The target is a GyrI-like domain-containing protein from an unclassified Methylosinus.

Target sequence: MNVEIVDLAPIRAHLLEHKGPVASIPETWAALWRWHMQAGLAGQALYPIGVSYGDPEADCGFRYCAGLVFPERVAASDDVTTADIPGGRYASYRHVGPYGGIAAAFQKLYGEWLPTSGHEPADRPALEIYRNTPCDAPPEGLITDLLVPVK

Starting binder sequence: QNEEDIKKLAKLKDLFSMFQSDEESIQDKEDELAKVREAKDVKEKIKLLKEIISSHSEEAAKEVEKLLQ

Here is the predicted structure of the unmutated complex.
Amino acid sequence: MNVEIVDLAPIRAHLLEHKGPVASIPETWAALWRWHMQAGLAGQALYPIGVSYGDPEADCGFRYCAGLVFPERVAASDDVTTADIPGGRYASYRHVGPYGGIAAAFQKLYGEWLPTSGHEPADRPALEIYRNTPCDAPPEGLITDLLVPVK
Amino acid sequence: QNEEDIKKLAKLKDLFSMFQSDEESIQDKEDELAKVREAKDVKEKIKLLKEIISSHSEEAAKEVEKLLQ
């Protein structure tokens, strides 16, 4: 597993918090894309970003947000909030392949790579940065950068 | 290929994400998406992607027409 430590600047994102079971996260993404269409922002997103707070295996405290990053433009909504994702050091793994492999890649990062890496996890969200789309690449060519916050 | 067509294609990719955002629905369209990727002409990509989105539902077809006015 090839992991690179990177320093990120803070990322200003527009987030829609997912409510409900993990299996319905695609509905939250569809709602976020609908918001951006209705806001007149079609074609203006730099990239989509998934933002995960807490441990998905915990009984409580896990939160997932679907997000879009834009150049500096006005955006407003009741449900879609502007958030500054903290900058700092992240362990970055480039996942190449179908989206269905992302969960397993995160499990491997947290369960196998991180404990033997010499790095400590930081209290910041984990990130999924989508670098291309199914319109651009077949499933085996989809690129998703997975970022685990470290001290 | 001009800047206007590139912008239309970007808007259509966003609209695709609105209606077909889960892996299962994307897999159902993989043969058609392959044609979009392989098309050499941005206008042909636009034509093909419009067809993919419009086939999703009557709502999707209306959104395609609204977006490209």

All structures and binding outcomes described here are computational predictions, and none comes from an assay.

The first mutant applies K11P, E23R and I26V to the template, the best design so far and initially the starting binder. The predicted result is a large setback. P11 keeps contact with target A42 and adds G43, but R23 loses the glutamate's hydrogen bond to the backbone of target G100, and the shorter V26 no longer reaches target P134. Proline may also disturb helix 1, where position 11 sits.

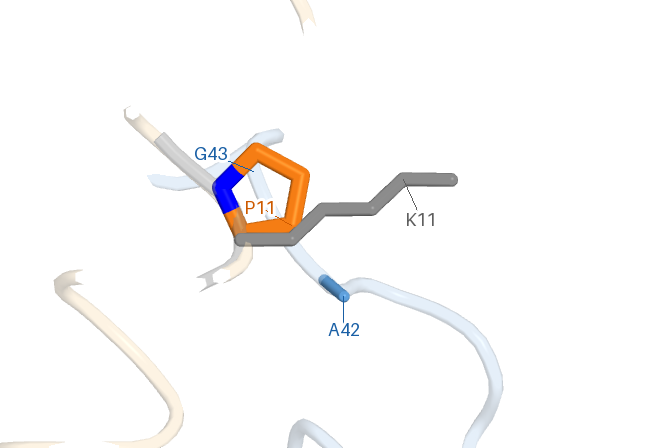
K11P beside target A42 and G43, with the old side chain in gray, the new one in orange and the target's residues in blue. Dashes in these pictures mark polar contacts in a single prediction; the text counts only contacts that most of the models share.

With F16I, I26L and R37G, predicted affinity falls far below the template's. In helix 2, the binder's R37 hydrogen-bonds to the backbone of target P134 and A137 and lies against D136, A137 and P138. Glycine, having no side chain, only grazes this loop. I16 nearly loses target C135 and L26 loses P134, and new contacts from the binder's V36, E38 and K45 apparently do not compensate.

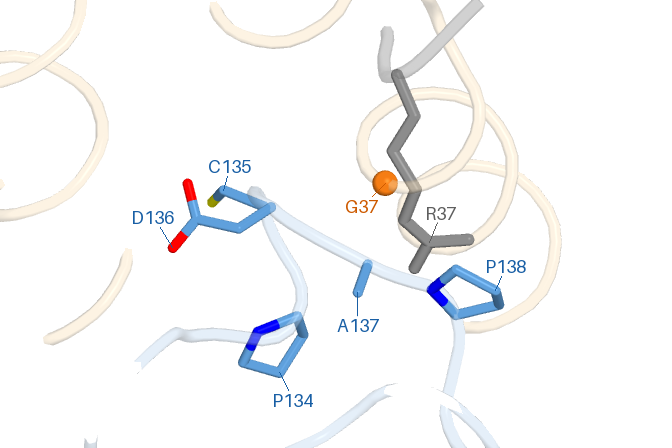
R37G and target residues P134 to P138.

Relative to the template, K11Y, D14Y and M18I, all in helix 1, make a much poorer predicted binder. D14 normally rests against target W33 and H36 and hydrogen-bonds to H36 and the G43 backbone, whereas Y14 meets L46 instead. I18 keeps target W33 but gives up R34 and M37, and Y11 merely brushes G43. Bulky or branched side chains seem ill suited to replacing the compact aspartate and flexible methionine.

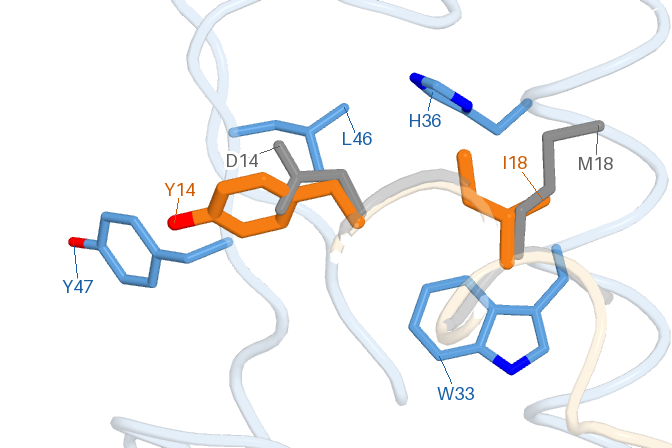
D14Y and M18I near target W33, H36, L46 and Y47, with the old binder laid onto the new pose.

The predicted effect of D14F, E23S and R37H on binding is strongly negative. No reliable arrangement of the complex emerges, so the new contacts cannot be read. Each mutation replaces a charged residue that hydrogen-bonds to the target's backbone, and altering these separate anchors together plausibly leaves too little to orient the binder.

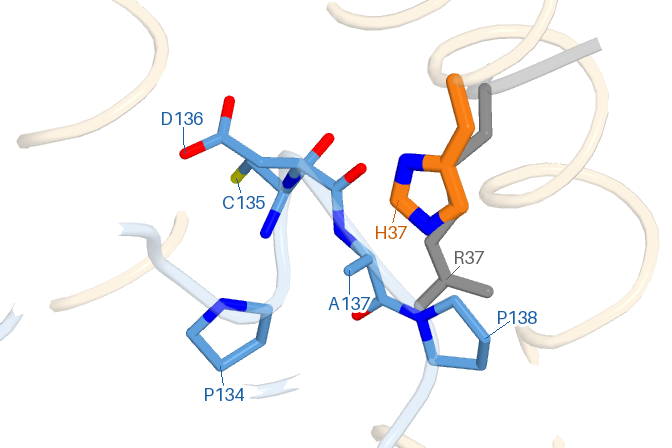
R37H and the target loop from P134 to P138.

For the mutant carrying E30S, R37D and L67K, we would expect far weaker binding than the template's. Its placement is also uncertain. In the template, E30 touches target P139 and L67 touches target M37, a nonpolar partner less suited to lysine. Aspartate at binder position 37 cannot donate arginine's hydrogen bonds and may be repelled by target D136.

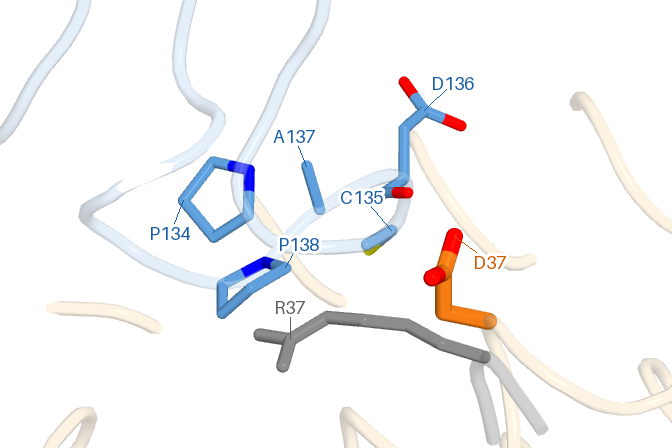
R37D with target P134, C135, D136, A137 and P138.

F19Y, R37K and L49I together amount to a major predicted setback. K37 preserves the positive charge but retains only target P138, without the backbone hydrogen bonds, which suggests that charge alone cannot stand in for arginine's branched array of donors. I49, in helix 3, recedes from target C135, and Y19 loses the phenylalanine's marginal contact with target R34.

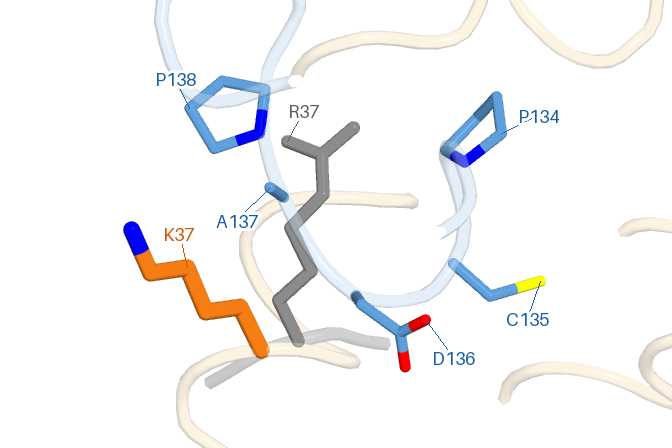
R37K beside the target segment P134 to P138.

The mutant with F16L, S21N and I26K has sharply decreased predicted affinity. S21, in the loop after helix 1, hydrogen-bonds to the backbone of target P26, but the longer asparagine finds no lasting partner. K26 leaves target P134, and L16 only skims C135, perhaps lacking the reach of the aromatic ring. The unchanged D22, E23 and L49 of the binder also lose their contacts.

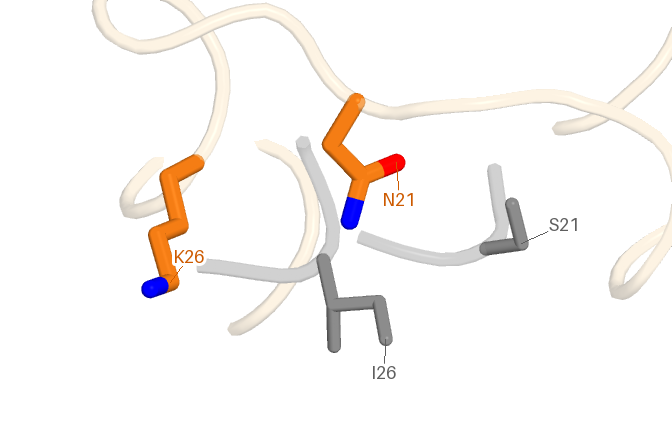
S21N and I26K, with the old binder laid onto the new pose and no target residue near enough to be drawn.

S17G, L33F and R37Q give a binder predicted to be much poorer than the template. Q37 reproduces arginine's backbone hydrogen bonds and packing, and F33 still meets target C135. However, G17 largely vacates the contact with target W33 and may loosen helix 1. The binder's S21 and E23 also lose their hydrogen bonds, so the cost may lie outside position 37.

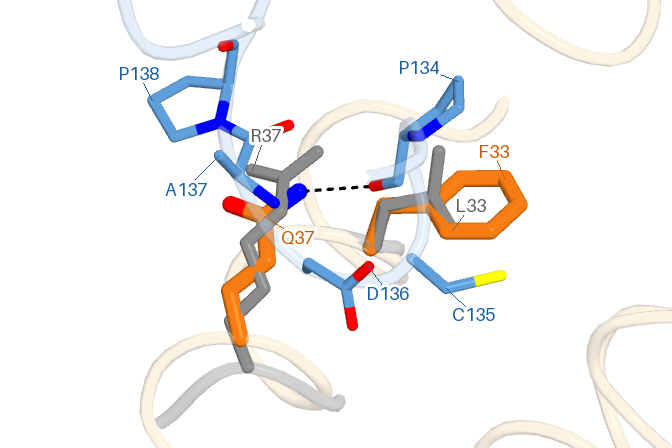
R37Q and L33F with target residues P134 to P138.

The effect of Q1S, D28A and L67I on predicted binding is positive, and this mutant becomes the template. The contacts explain little of the gain. Binder positions 1 and 28 have no persistent target contact before or after, and I67, in helix 4, engages target M37 less than leucine does, although the binder's S21 gains target A30. Alanine may stabilize helix 2 better than aspartate, but its contribution is not isolated.

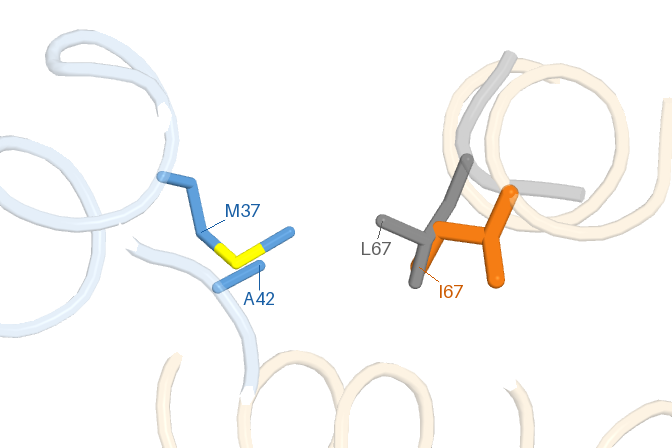
L67I near target M37 and A42.

With S17A, I26T and L33F, binding is expected to be far weaker than the new template's. A17 maintains contact with target W33, but the smaller, more polar T26 loses P134, and F33 exchanges packing on C135 for a glancing contact with P134. The binder's D22 and E23 also detach. The nonpolar face of helix 2 appears sensitive to side-chain shape.

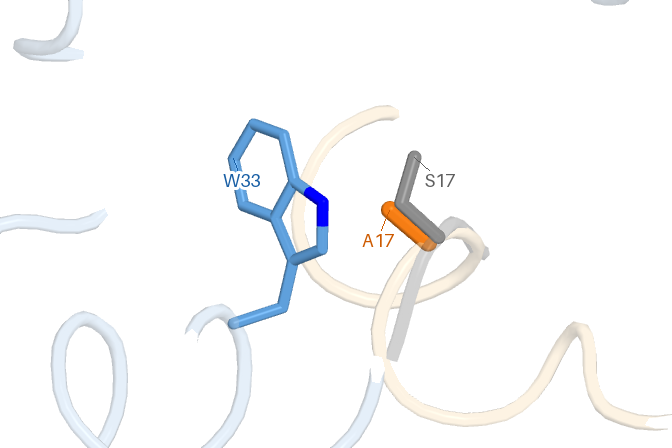
S17A beside target W33.

In summary, L33I, V36I and E59K are a large predicted setback. I33 only grazes target P134 and C135, I36 loses valine's faint contact with C135, and the binder's I26 and L49 come away from the same loop. In helix 4, K59 removes the salt bridge to target R34, putting a like charge in place of a complementary one.

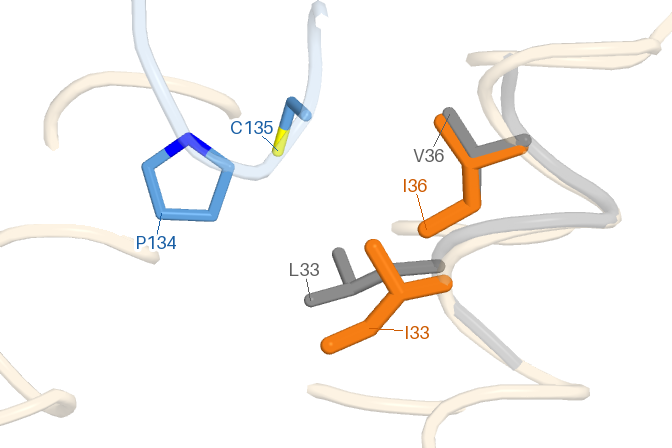
L33I and V36I with target P134 and C135.

For S21V, L33S and L49I, computed affinity drops well below the template's. V21 still rests on target P26 and A30, but has no hydroxyl for the hydrogen bond to the P26 backbone. S33 shifts from target C135 to P134, and I49 leaves C135 as well. Both leucines probably provide a nonpolar seat for this cysteine that the replacements do not reproduce.

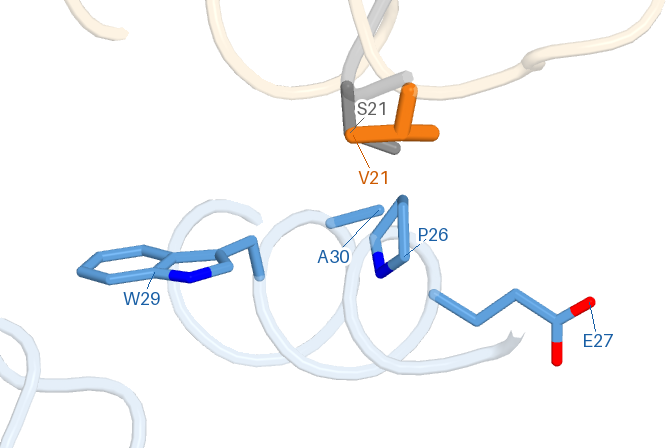
S21V with target P26, E27, W29 and A30.

Relative to the template, F16T, S21A and the reversion I67L make a far poorer predicted binder. T16 barely reaches target T133 and C135, and A21, lacking serine's hydrogen bond, sits loosely near target P26, W29 and Y99. L67 now meets target A42. The binder's D14 trades target W33 and its hydrogen bond to H36 for contacts along G43 to A45, suggesting that helix 1 has slipped.

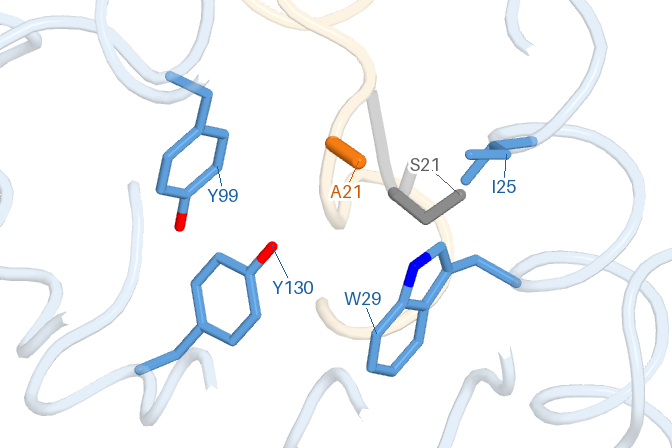
S21A near target I25, W29, Y99 and Y130, with the old binder laid onto the new pose.

A10E, S17M and R37Q have a negative predicted effect, though a milder one than the earlier losses. E10, like alanine, only brushes target G43. M17 keeps target W33 and adds P134, while Q37 again preserves arginine's contacts. The visible cost is in the binder's loop, where S21 loses its hydrogen bond and target A30, and D22 leaves target P26. Which mutation causes this is unresolved.

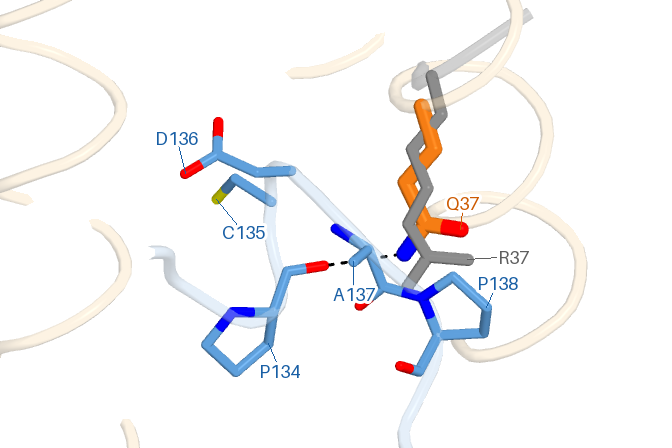
R37Q beside target residues P134 to P138.

For M18Q, E23Y and I26L, we would expect weaker binding than the template's. Q18 holds target W33 and R34 but loses M37, a less natural partner for a polar amide. Y23 lacks the hydrogen bond to target G100, and L26 again misses P134, suggesting that isoleucine's shape matters as well as its hydrophobicity. The salt bridge from the binder's E59 also disappears.

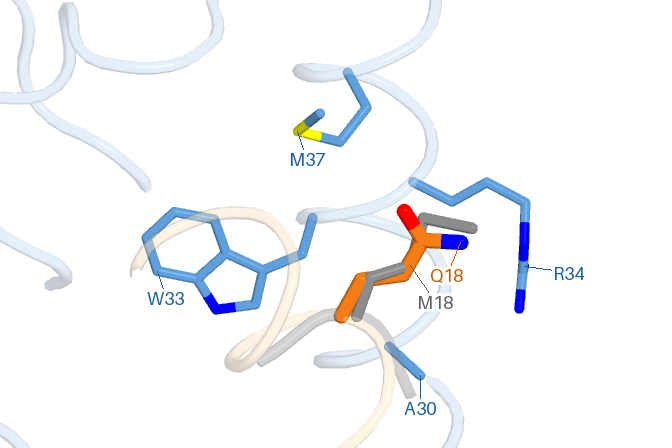
M18Q with target A30, W33, R34 and M37.

The combination of L33P, R37Y and E59L is a severe predicted setback. No dependable binding mode is found. Proline probably distorts helix 2 just where it meets target C135, tyrosine is unlikely to copy arginine's hydrogen bonds to the adjoining backbone, and leucine cannot form a salt bridge with target R34.

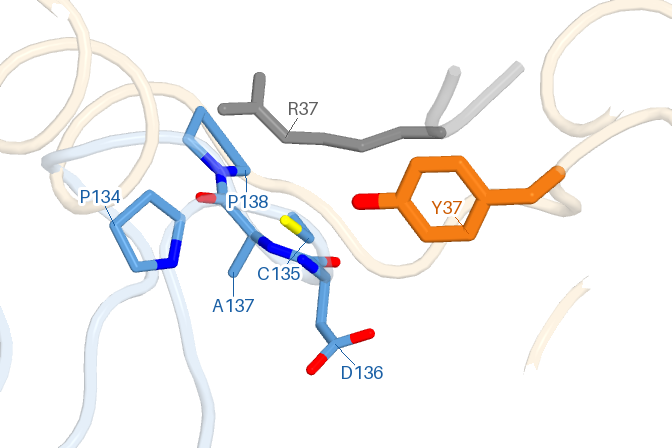
R37Y and target P134 to P138, with the mutant laid onto the template's pose.

With E23S, R37H and E59K, predicted affinity is greatly decreased. H37 packs along target C135 to P138 and hydrogen-bonds to the P134 backbone, but no longer to A137. S23, probably too short, loses target G100, and K59 again forfeits the salt bridge to R34. The binder's S21 and D22 also lose contacts around target P26.

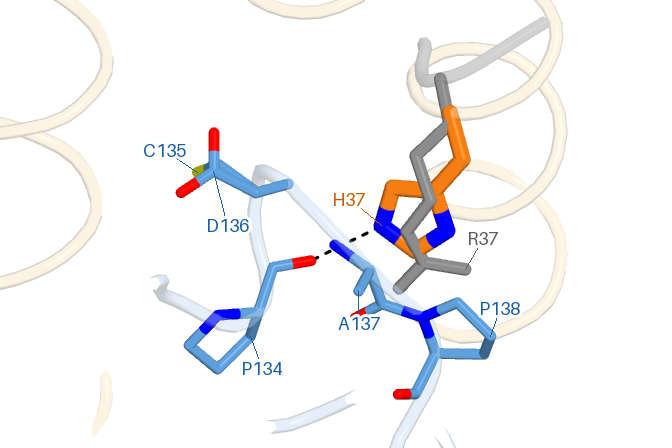
R37H against target P134, C135, D136, A137 and P138.

K13I, D14Y and M18F yield a binder predicted to be much poorer than the template. The model cannot place it with confidence. In helix 1, K13 normally lies against target C135 and forms a salt bridge with D136, which isoleucine cannot do. The new aromatic rings may also crowd the surface around target W33, and one displaces the hydrogen-bonding D14.

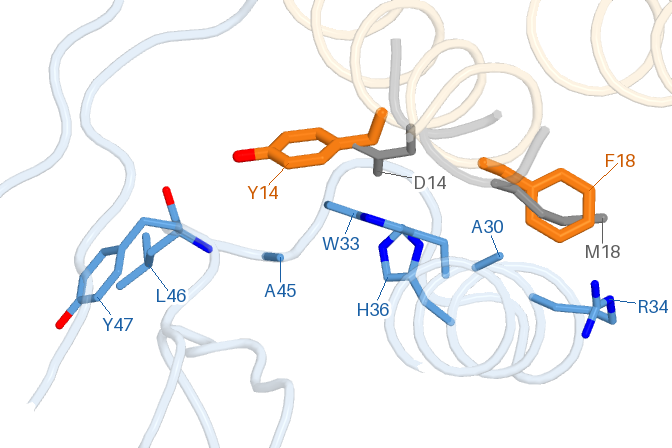
D14Y and M18F among target A30, W33, R34, H36, A45, L46 and Y47.

The predicted effect of N2E, S17L and E63M is positive, and the mutant replaces the template. L17 keeps target W33 and extends to T133. M63, in helix 4, packs against target M37, where glutamate has no stable contact, and the binder's L33 gains target P134. Position 2 stays clear of the target. Added nonpolar packing with the hydrogen bonds intact is a likely explanation, although no single mutation can be credited.

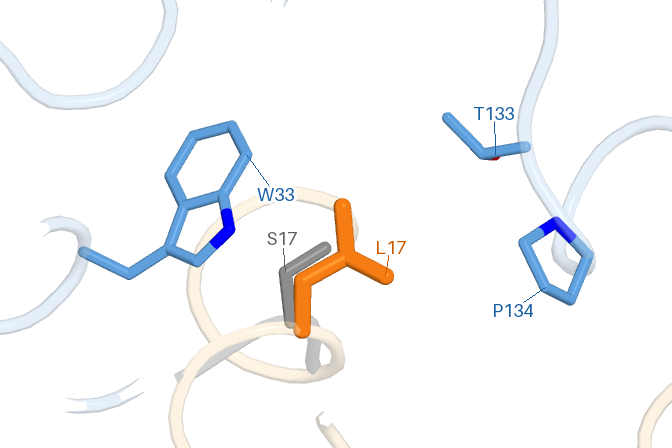
S17L with target W33, T133 and P134.

This mutant is the best design overall. It carries Q1S, N2E, S17L, D28A, E63M and L67I, has a confidently modelled interface, and is predicted to bind better than the starting binder.

Final binder sequence: SEEEDIKKLAKLKDLFLMFQSDEESIQAKEDELAKVREAKDVKEKIKLLKEIISSHSEEAAKMVEKILQ

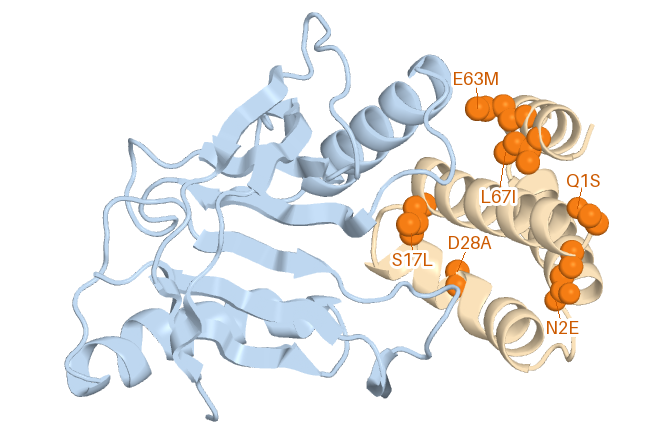
The whole final complex, with the target in pale blue, the binder in pale orange and the side chains that differ from the start as orange spheres.

Since the mutations always come in groups, the preferences at individual positions are inferences. The predictions favor a binder that holds both the target's helical surface around W33 and M37 and its loop from T133 to P138. On the helical side, they favor leucine at binder position 17 and methionines at 18 and 63, alongside the untested L15. On the loop side, they favor the binder's F16, L33 and L49 around target C135, and I26 against P134.

The predictions also favor specific polar partners around this packing. The binder's D14 bonds to target H36 and the G43 backbone, S21 to the P26 backbone, E23 to the G100 backbone, and R37 to the backbone of P134 and A137. Glutamine can copy the contacts of R37, but appears in no improved mutant. The binder's K13 and E59 supply complementary charges for target D136 and R34.

The changes to avoid, on these predictions, are aromatic rings at binder position 14, loss of the hydroxyl at 21 or the glutamate at 23, charge reversal at 37 or 59, and proline or glycine in the contacting helices. Even conservative replacements at 16, 26, 33 and 49 accompany predicted losses, so the modelled target appears to want nonpolar side chains of particular shapes, added without disturbing the polar anchors.